Engineer: Which surface of the target does the binder cover?

Analyst: It covers an extended strand near the target's N-terminus and the neighbouring helices, a patch with exposed tryptophans and a few charges. The target is annotated as a bacteriophage lambda replication protein O N-terminal domain-containing protein, from a marine sediment metagenome. All structures and shifts in binding here are computed, with none measured.

Engineer: Here is the target sequence: MSWVKLDDNFAGHRKVLAAGLEAAWLHIEGLCYCAQQETDGAILDAALVKLTQFSKPKAERLAVRLVEVGLWERNGAGWLIHDYLDYNPSKKELEARRETKRRAGQAGGLSKQAGRERELANG

And here is the 77-residue starting minibinder: GRYIEINARKDVRVIDEDTGERYTLPAPAGPRFLLNVLAVIGRVPPRDQFDVILRAARIAAEEGLEAARAFLRSVLQ

Here is the predicted structure of the unmutated complex.
Amino acid sequence: MSWVKLDDNFAGHRKVLAAGLEAAWLHIEGLCYCAQQETDGAILDAALVKLTQFSKPKAERLAVRLVEVGLWERNGAGWLIHDYLDYNPSKKELEARRETKRRAGQAGGLSKQAGRERELANG
Amino acid sequence: GRYIEINARKDVRVIDEDTGERYTLPAPAGPRFLLNVLAVIGRVPPRDQFDVILRAARIAAEEGLEAARAFLRSVLQ
Repeated sequence: MSWVKLDDNFAGHRKVLAAGLEAAWLHIEGLCYCAQQETDGAILDAALVKLTQFSKPKAERLAVRLVEVGLWERNGAGWLIHDYLDYNPSKKELEARRETKRRAGQAGGLSKQAGRERELANG
Repeated sequence: GRYIEINARKDVRVIDEDTGERYTLPAPAGPRFLLNVLAVIGRVPPRDQFDVILRAARIAAEEGLEAARAFLRSVLQ
């Protein structure tokens, strides 16, 4: 489960305060979505309506508000959370972390197997 | 450092690494806590903002979300 830090984009950040409460909540939902789906900050239009209880037109107005205050950017037919990768690990980083953890567990098992085989051969 | 974290289940953590204080507010309390903070925090001087958040998080974890909301409102007075 990936965790998203909110320090620079939350609480005291002037852009969050300027966005208003409903847009700020959409931003939080967007951060959680990007962390879970490992999208590097990208939010497709189709995903936007799934992030919130608001109607599609209202969710779109809030996303536009987030762009106006500089928390989000337009990204083709969708949206991009501004500077997402400055604060959050990329998909490639997360995949590398999972692979490193997998190899460490596998290497431990292989090392034990190799030692066991040497022991049996000598013994 | 001092920061807030949220995960996809909407659990919220408030962390102060300098003091070792850590509070976790599982969903649905986490999101409700954050909304209560957002409603108030812009009127708190920036230097005091994290201390207010940290204290509110402790109150939410120990006494419940309504107590934390009451604390946050009292900071505005």

How do they fit together?

Analyst: The binder's first strand pairs with the target's, with backbone hydrogen bonds from binder I4 to target L6 and from binder I6 to target V4. Its second strand lies against target W3 and forms a salt bridge from binder K10 to target E29. Its first helix covers target F10, A11, L21 and W25. Each mutant is compared with the incumbent, the best design so far.

Engineer: Take binder changes V12I and L38Y. V12, in the second strand, grazes target W3, and L38, in the first helix, rests on target F10.

Analyst: The pair is predicted to weaken binding. I12 still only grazes W3, while Y38 reaches target F10, V16 and A24, and binder I6 loses target L6. A rigid ring may fit poorly between the helices, though V12I could also be responsible.

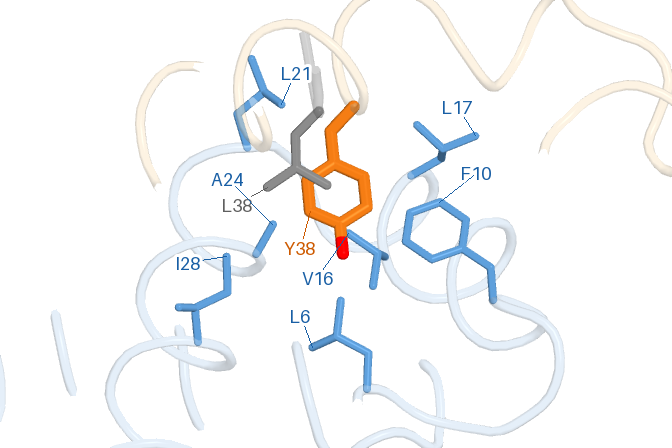
Binder change L38Y near target F10, V16 and A24, with the old side chain gray, the new one orange and target residues blue. Only one of the repeated predictions is pictured each time, with dashes for its possible hydrogen bonds; some don't hold up in repeat predictions, and the text doesn't count them.

Engineer: What about P31Y with I53Y? Binder P31, in the first helix, sits on target W25, and I53, in the second, brushes target A11.

Analyst: Predicted binding stays about level. Y31 still lies on W25, Y53 has no lasting target contact, and binder L34 picks up target I28. The added bulk seems to buy little, and the starting design stays.

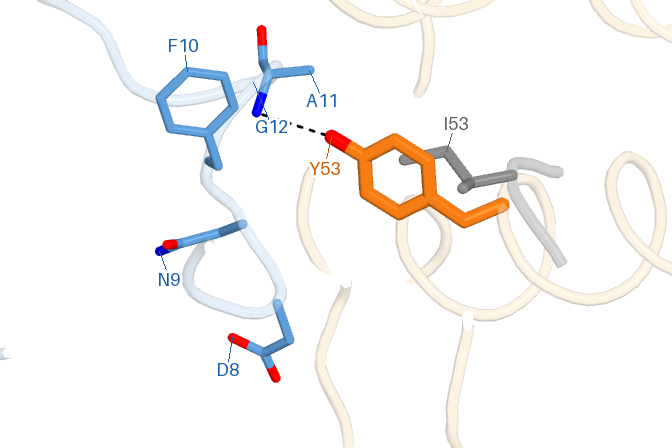
Binder change I53Y, shown with target F10, A11 and G12.

Engineer: And A8I with L35A? Binder A8, in the loop after the first strand, touches target Q36. L35, in the first helix, covers target L21 and W25.

Analyst: This mutant is predicted to weaken binding. I8 reaches target C32 as well as Q36, while A35 keeps only a faint touch on L21. Binder F50 gains target D8, but in the first strand E5 loses target V4 and K5, and I6 loses target L6. This pair alone cannot show which change is costly.

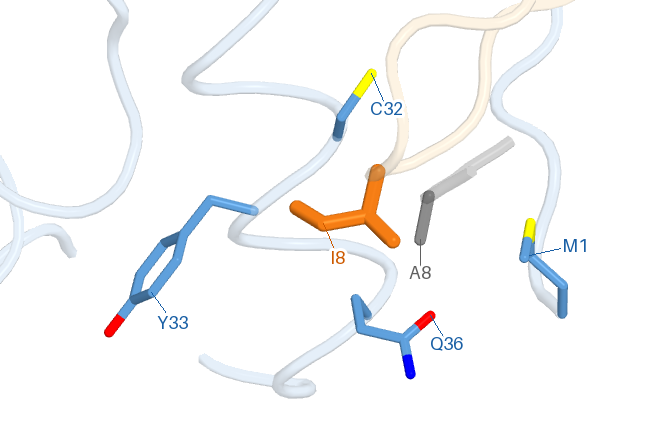
Binder change A8I beside target C32 and Q36.

Engineer: Then consider L35A alone, trimming that leucine over target L21 and W25.

Analyst: It is predicted to leave binding much the same. A35 again barely reaches L21, and most of the same contact shifts recur. The leucine therefore looks dispensable, and the previous loss probably involves A8I, perhaps because a branched side chain crowds the loop. Neither mutant is kept.

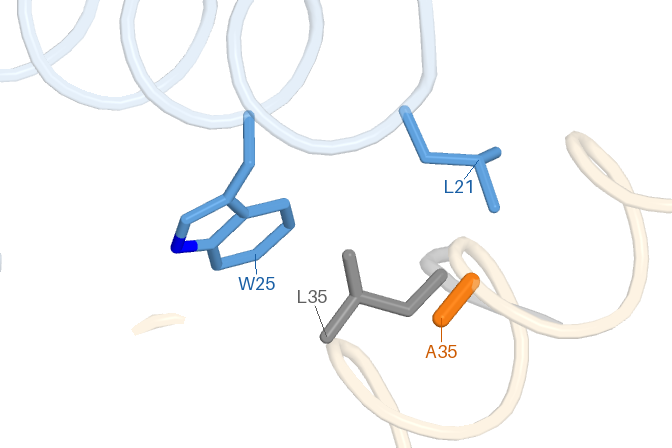
Binder change L35A, shown with target L21 and W25.

Engineer: How about R9N with L35R? Binder R9 is a loop residue against target M1, and L35 still spans target L21 and W25.

Analyst: Together they are predicted to strengthen binding greatly, and this mutant becomes the incumbent. N9 keeps M1, and R35 lies on W25 without L21. The shifts elsewhere resemble those seen with L35A, so they hardly explain the gain. Asparagine often suits turns, and arginine can lie well against a tryptophan ring, but neither change can take the credit alone.

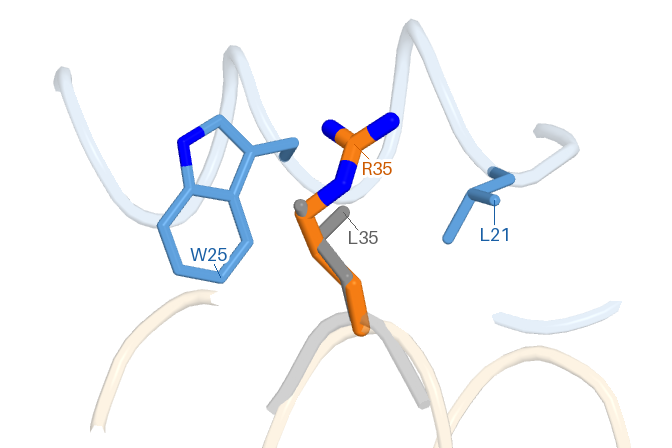
Binder change L35R, shown with target L21 and W25.

Engineer: What does L38M do? In this incumbent, binder L38 contacts target A11 and L21.

Analyst: No clear shift in binding is predicted, so leucine stays. M38 spreads over target L21, A24, W25 and I28, while binder K10 packs less closely against target E29. The site appears to accept a flexible hydrophobic chain without rewarding its wider reach.

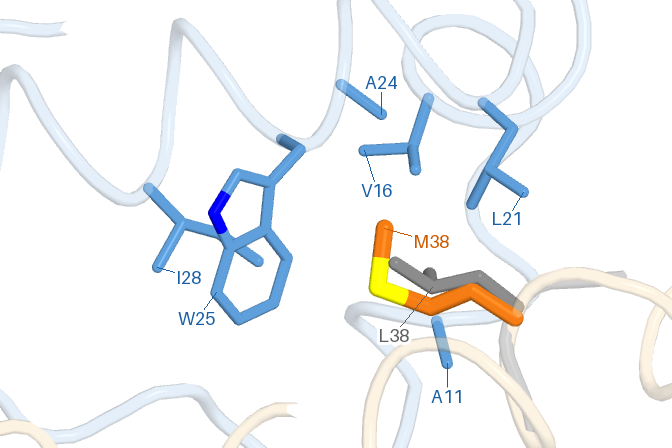
Binder change L38M among target L21, A24, W25 and I28.

Engineer: Consider R13L with V37M. Binder R13, in the second strand, lies on target W3, and V37, in the first helix, skims target A11.

Analyst: They are predicted to weaken binding sharply. L13 still touches W3 and M37 settles against A11, but binder D11 loses W3. Leucine may be a poor substitute for arginine's flat, charged tip beside the ring, although the methionine could contribute too.

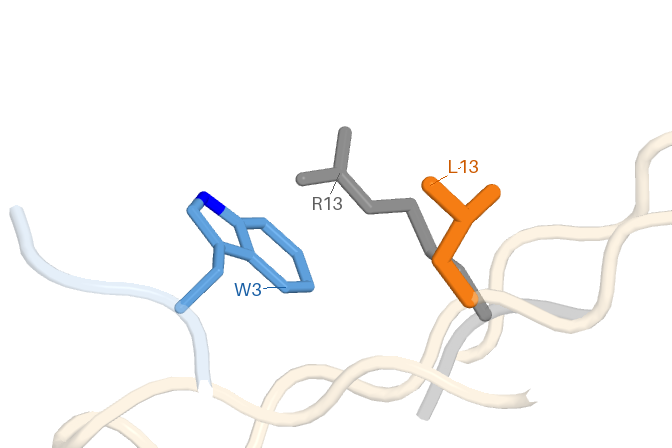
Binder change R13L next to target W3.

Engineer: And I6L with N9D? Binder I6 hydrogen-bonds to the backbone of target V4 and nestles against target I28 and C32. N9 touches target M1.

Analyst: The prediction is much weaker binding. The new leucine keeps the hydrogen bond and C32, but trades I28 for target L6. D9 stays on M1, and binder K10 loses its packing against target E29. Isoleucine's branching may fit this strand better, or the loop may tolerate a negative charge badly; the effects are not separated.

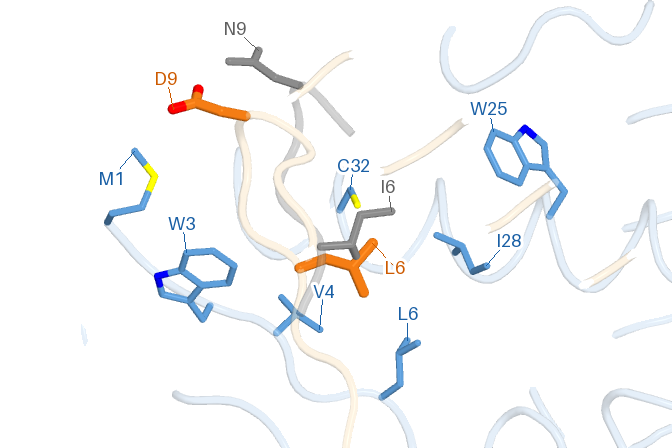
Binder changes I6L and N9D, shown with target M1, V4, L6, I28 and C32.

Engineer: What about G1E? The glycine at the binder's N-terminus has no stable contact with the target.

Analyst: That change is predicted to strengthen binding, and it joins the incumbent. E1 forms a salt bridge with target K5. Since nothing else is changed, the charge pair at the end of the paired strands is the likely reason.

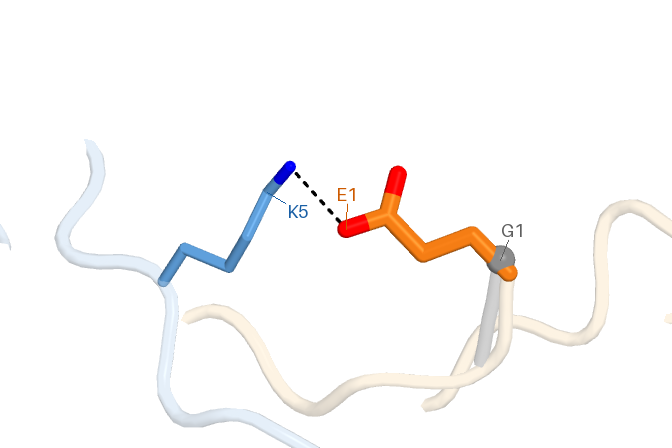
Binder change G1E beside target K5.

Engineer: Take I6M with R13Y. Binder I6 pairs with target V4 and touches target I28 and C32, while R13 rests on target W3.

Analyst: This combination is predicted to weaken binding severely. The binder has no reliable placement in the model, so new contacts cannot be described. Both the strand and the cover over W3 are altered, and either could be the cause.

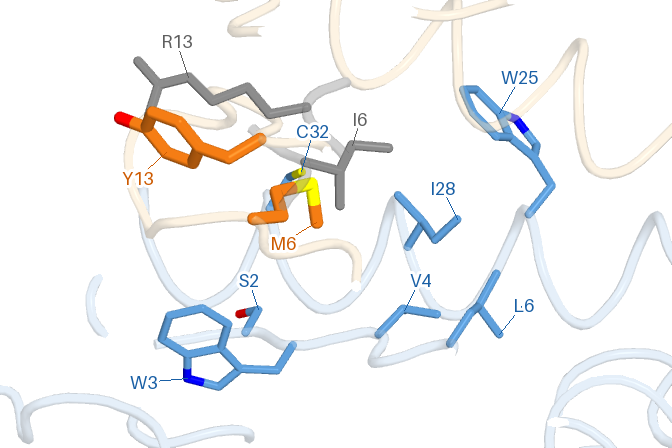
Binder changes I6M and R13Y, shown with target W3, V4, I28 and C32.

Engineer: How does E1H with R13Q fare? Binder E1 has the salt bridge to target K5, and R13 lies against target W3.

Analyst: A large drop in binding is predicted. H1 holds no lasting contact, so the bridge is gone, while Q13 remains on W3. Losing the charge pair plausibly accounts for some of the drop, but this mutant cannot say how much.

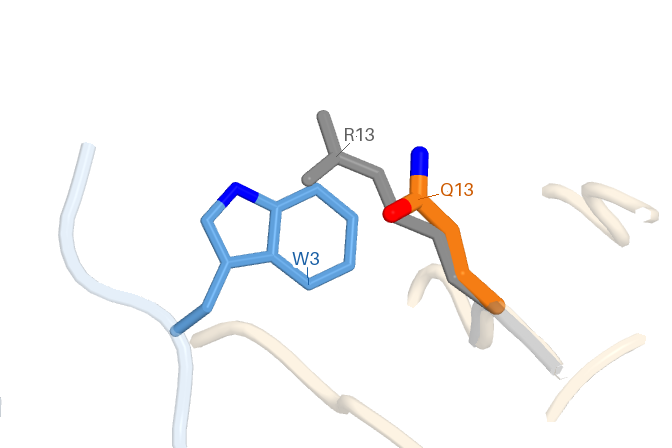
Binder change R13Q next to target W3.

Engineer: And E1W with Y3A? Binder E1 pairs its charge with target K5, and Y3, in the first strand, lies along that same lysine.

Analyst: These are predicted to weaken binding substantially. W1 finds no steady partner, and A3 just brushes target D8. Binder E5 regains target V4 and K5, but K10 packs less against target E29 and L34 loses target I28. Removing both the acid and the ring from K5 probably costs more than E5 recovers.

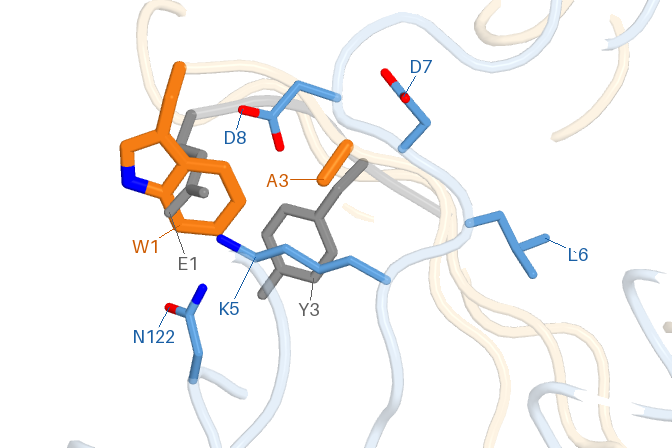
Binder changes Y3A and E1W, shown with target K5 and D8.

Engineer: What about R13W with L34I? Binder R13 covers target W3, and L34, in the first helix, touches target W25 and I28.

Analyst: Binding is predicted to weaken greatly. W13 makes no stable target contact, and I34 keeps W25 but not I28. Binder D11 also leaves target W3, and the salt bridge from binder K10 to target E29 disappears. The second strand seems to be disturbed, though either change could be behind that.

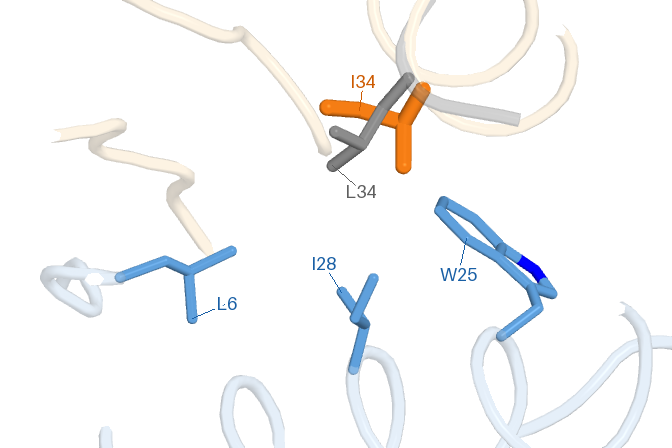
Binder change L34I, shown with target L6, W25 and I28.

Engineer: Suppose the only change is R13Q, at the binder arginine lying on target W3.

Analyst: By itself it is predicted to weaken binding, though less than it does with E1H, which suggests that E1H carries its own cost. Q13 still touches W3, so contact alone is evidently not enough. Arginine may supply a cation–π interaction with the ring. That would fit the mutants carrying leucine, tyrosine or tryptophan here too, since none of those residues is positively charged.

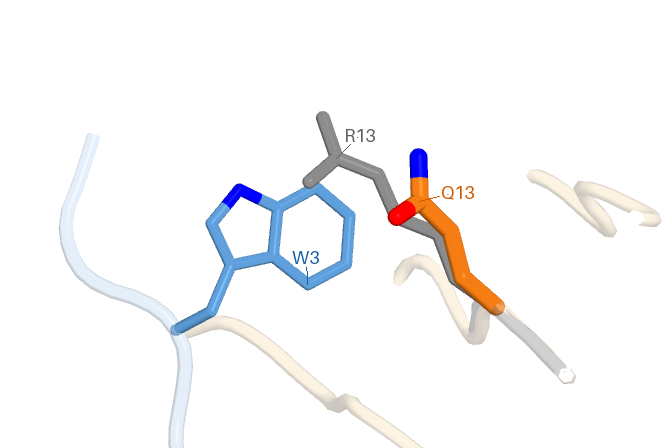
Binder change R13Q on its own, shown with target W3.

Engineer: Consider I4Y with Q49Y. Binder I4 hydrogen-bonds to the backbone of target L6 and touches its side chain. Q49, in the second helix, skims target G12.

Analyst: The pair is predicted to weaken binding by a wide margin. Y4 keeps both interactions and adds target D8, while Y49 presses against G12. These contacts do not explain the loss, although one or both rings may be too bulky.

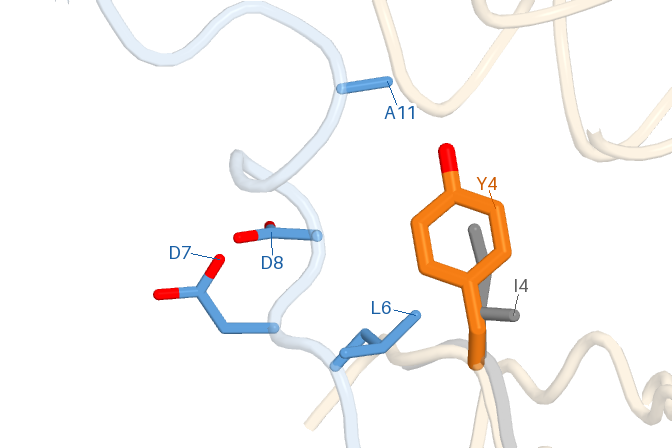
Binder change I4Y near target L6 and D8.

Engineer: And Q49N, at the binder glutamine that skims target G12?

Analyst: It is predicted to make little difference to binding and is not kept. N49 touches G12 just as lightly, so shortening this peripheral amide probably removes nothing important.

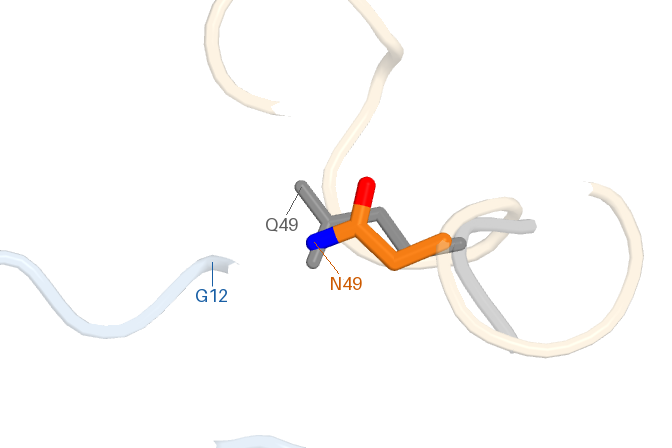
Binder change Q49N near target G12.

Engineer: What about T24S with P31E? Binder T24, in the third strand, has no steady target contact, and P31 sits on target W25.

Analyst: This mutant is predicted to strengthen binding and becomes the incumbent. S24 stays off the target, and E31 lies on W25, despite being close to the like charge of target E29. Binder K10 and L38 gain W25 and binder I6 regains target L6, while K10 gives up target C32. Closer packing around W25 may explain the gain, but neither change is isolated, and replacing the proline with tyrosine gave no benefit in the earlier pair.

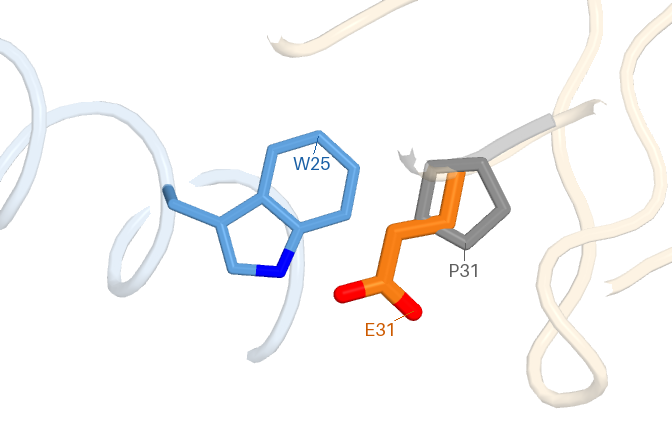
Binder change P31E against target W25.

Engineer: How about I4L? Binder I4 has both backbone and side-chain contact with target L6.

Analyst: Predicted binding is essentially unchanged, and isoleucine stays. L4 keeps the hydrogen bond but loses the side-chain contact, suggesting that backbone pairing matters more here than that packing.

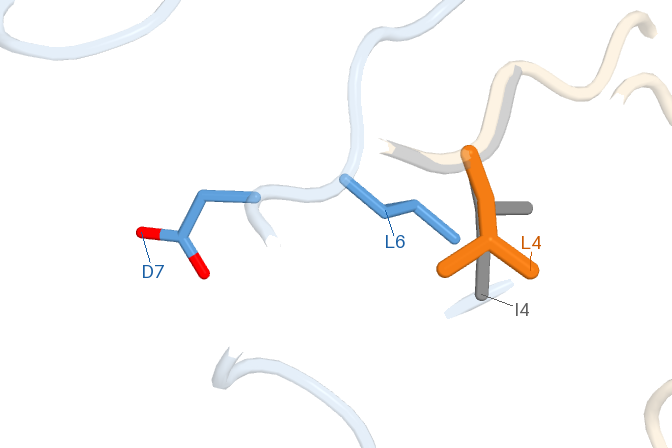
Binder change I4L beside target L6.

Engineer: And V37A with I53L? Both binder residues, one from each of the first two helices, only brush target A11.

Analyst: They are predicted to neither strengthen nor weaken binding appreciably, so the incumbent stands. Neither new residue keeps a steady target contact, and binder L34 loses target I28. The light touches on A11 appear to contribute little.

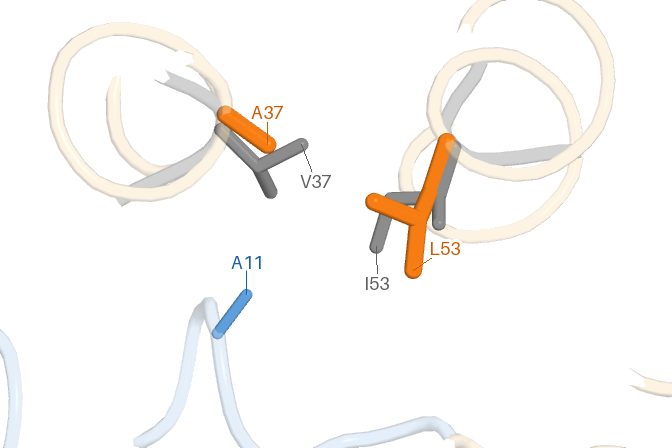
Binder changes V37A and I53L, shown with target A11.

Engineer: Which design comes out best overall?

Analyst: The one carrying G1E, R9N, T24S, P31E and L35R. It is predicted to bind far more strongly than the start, with a confidently modelled interface. Its sequence is: ERYIEINANKDVRVIDEDTGERYSLPAPAGERFLRNVLAVIGRVPPRDQFDVILRAARIAAEEGLEAARAFLRSVLQ

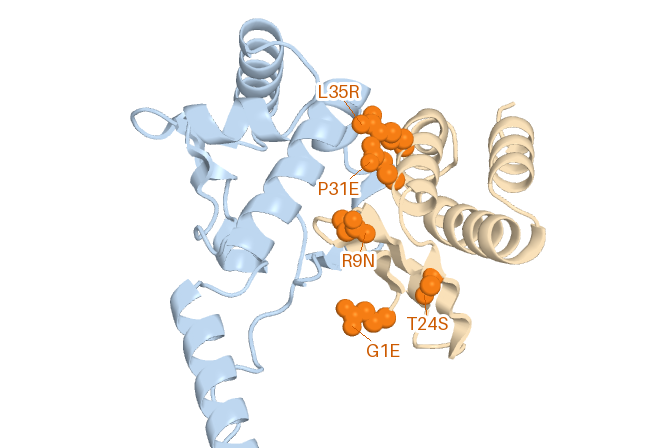
The whole final complex, with the target pale blue, the binder pale orange and the side chains that differ from the start as orange spheres.

Engineer: So what does this target want from a binder?

Analyst: The predictions favor a strand that pairs with the target's own, with binder R2, I4 and I6 hydrogen-bonding to target D8, L6 and V4. Position 4 accepts isoleucine or leucine, while position 6 is safest as isoleucine, tucked against target L6, I28 and C32. They also favor complementary charges. The clearest case is binder E1 with target K5, which binder Y3 also flanks. Binder R2 and K10 form salt bridges with target D8 and E29, though neither is varied.

Target W3 appears to want arginine at binder position 13. Target W25 is surrounded by binder K10, E31, L34, R35 and L38, so the long chains of charged residues can serve there alongside leucines. Position 38 takes leucine or methionine, and the loop does best with A8 and N9, with the benefit of N9 inseparable from that of R35.

The predictions argue against replacing R13 or leaving target K5 without its acidic partner. With less certainty, because the changes come in pairs, they also disfavor extra bulk at binder positions 4, 8 and 38. Modest changes at the peripheral positions 37, 49 and 53 offer little, and a side chain that touches more of the target does not necessarily improve predicted binding.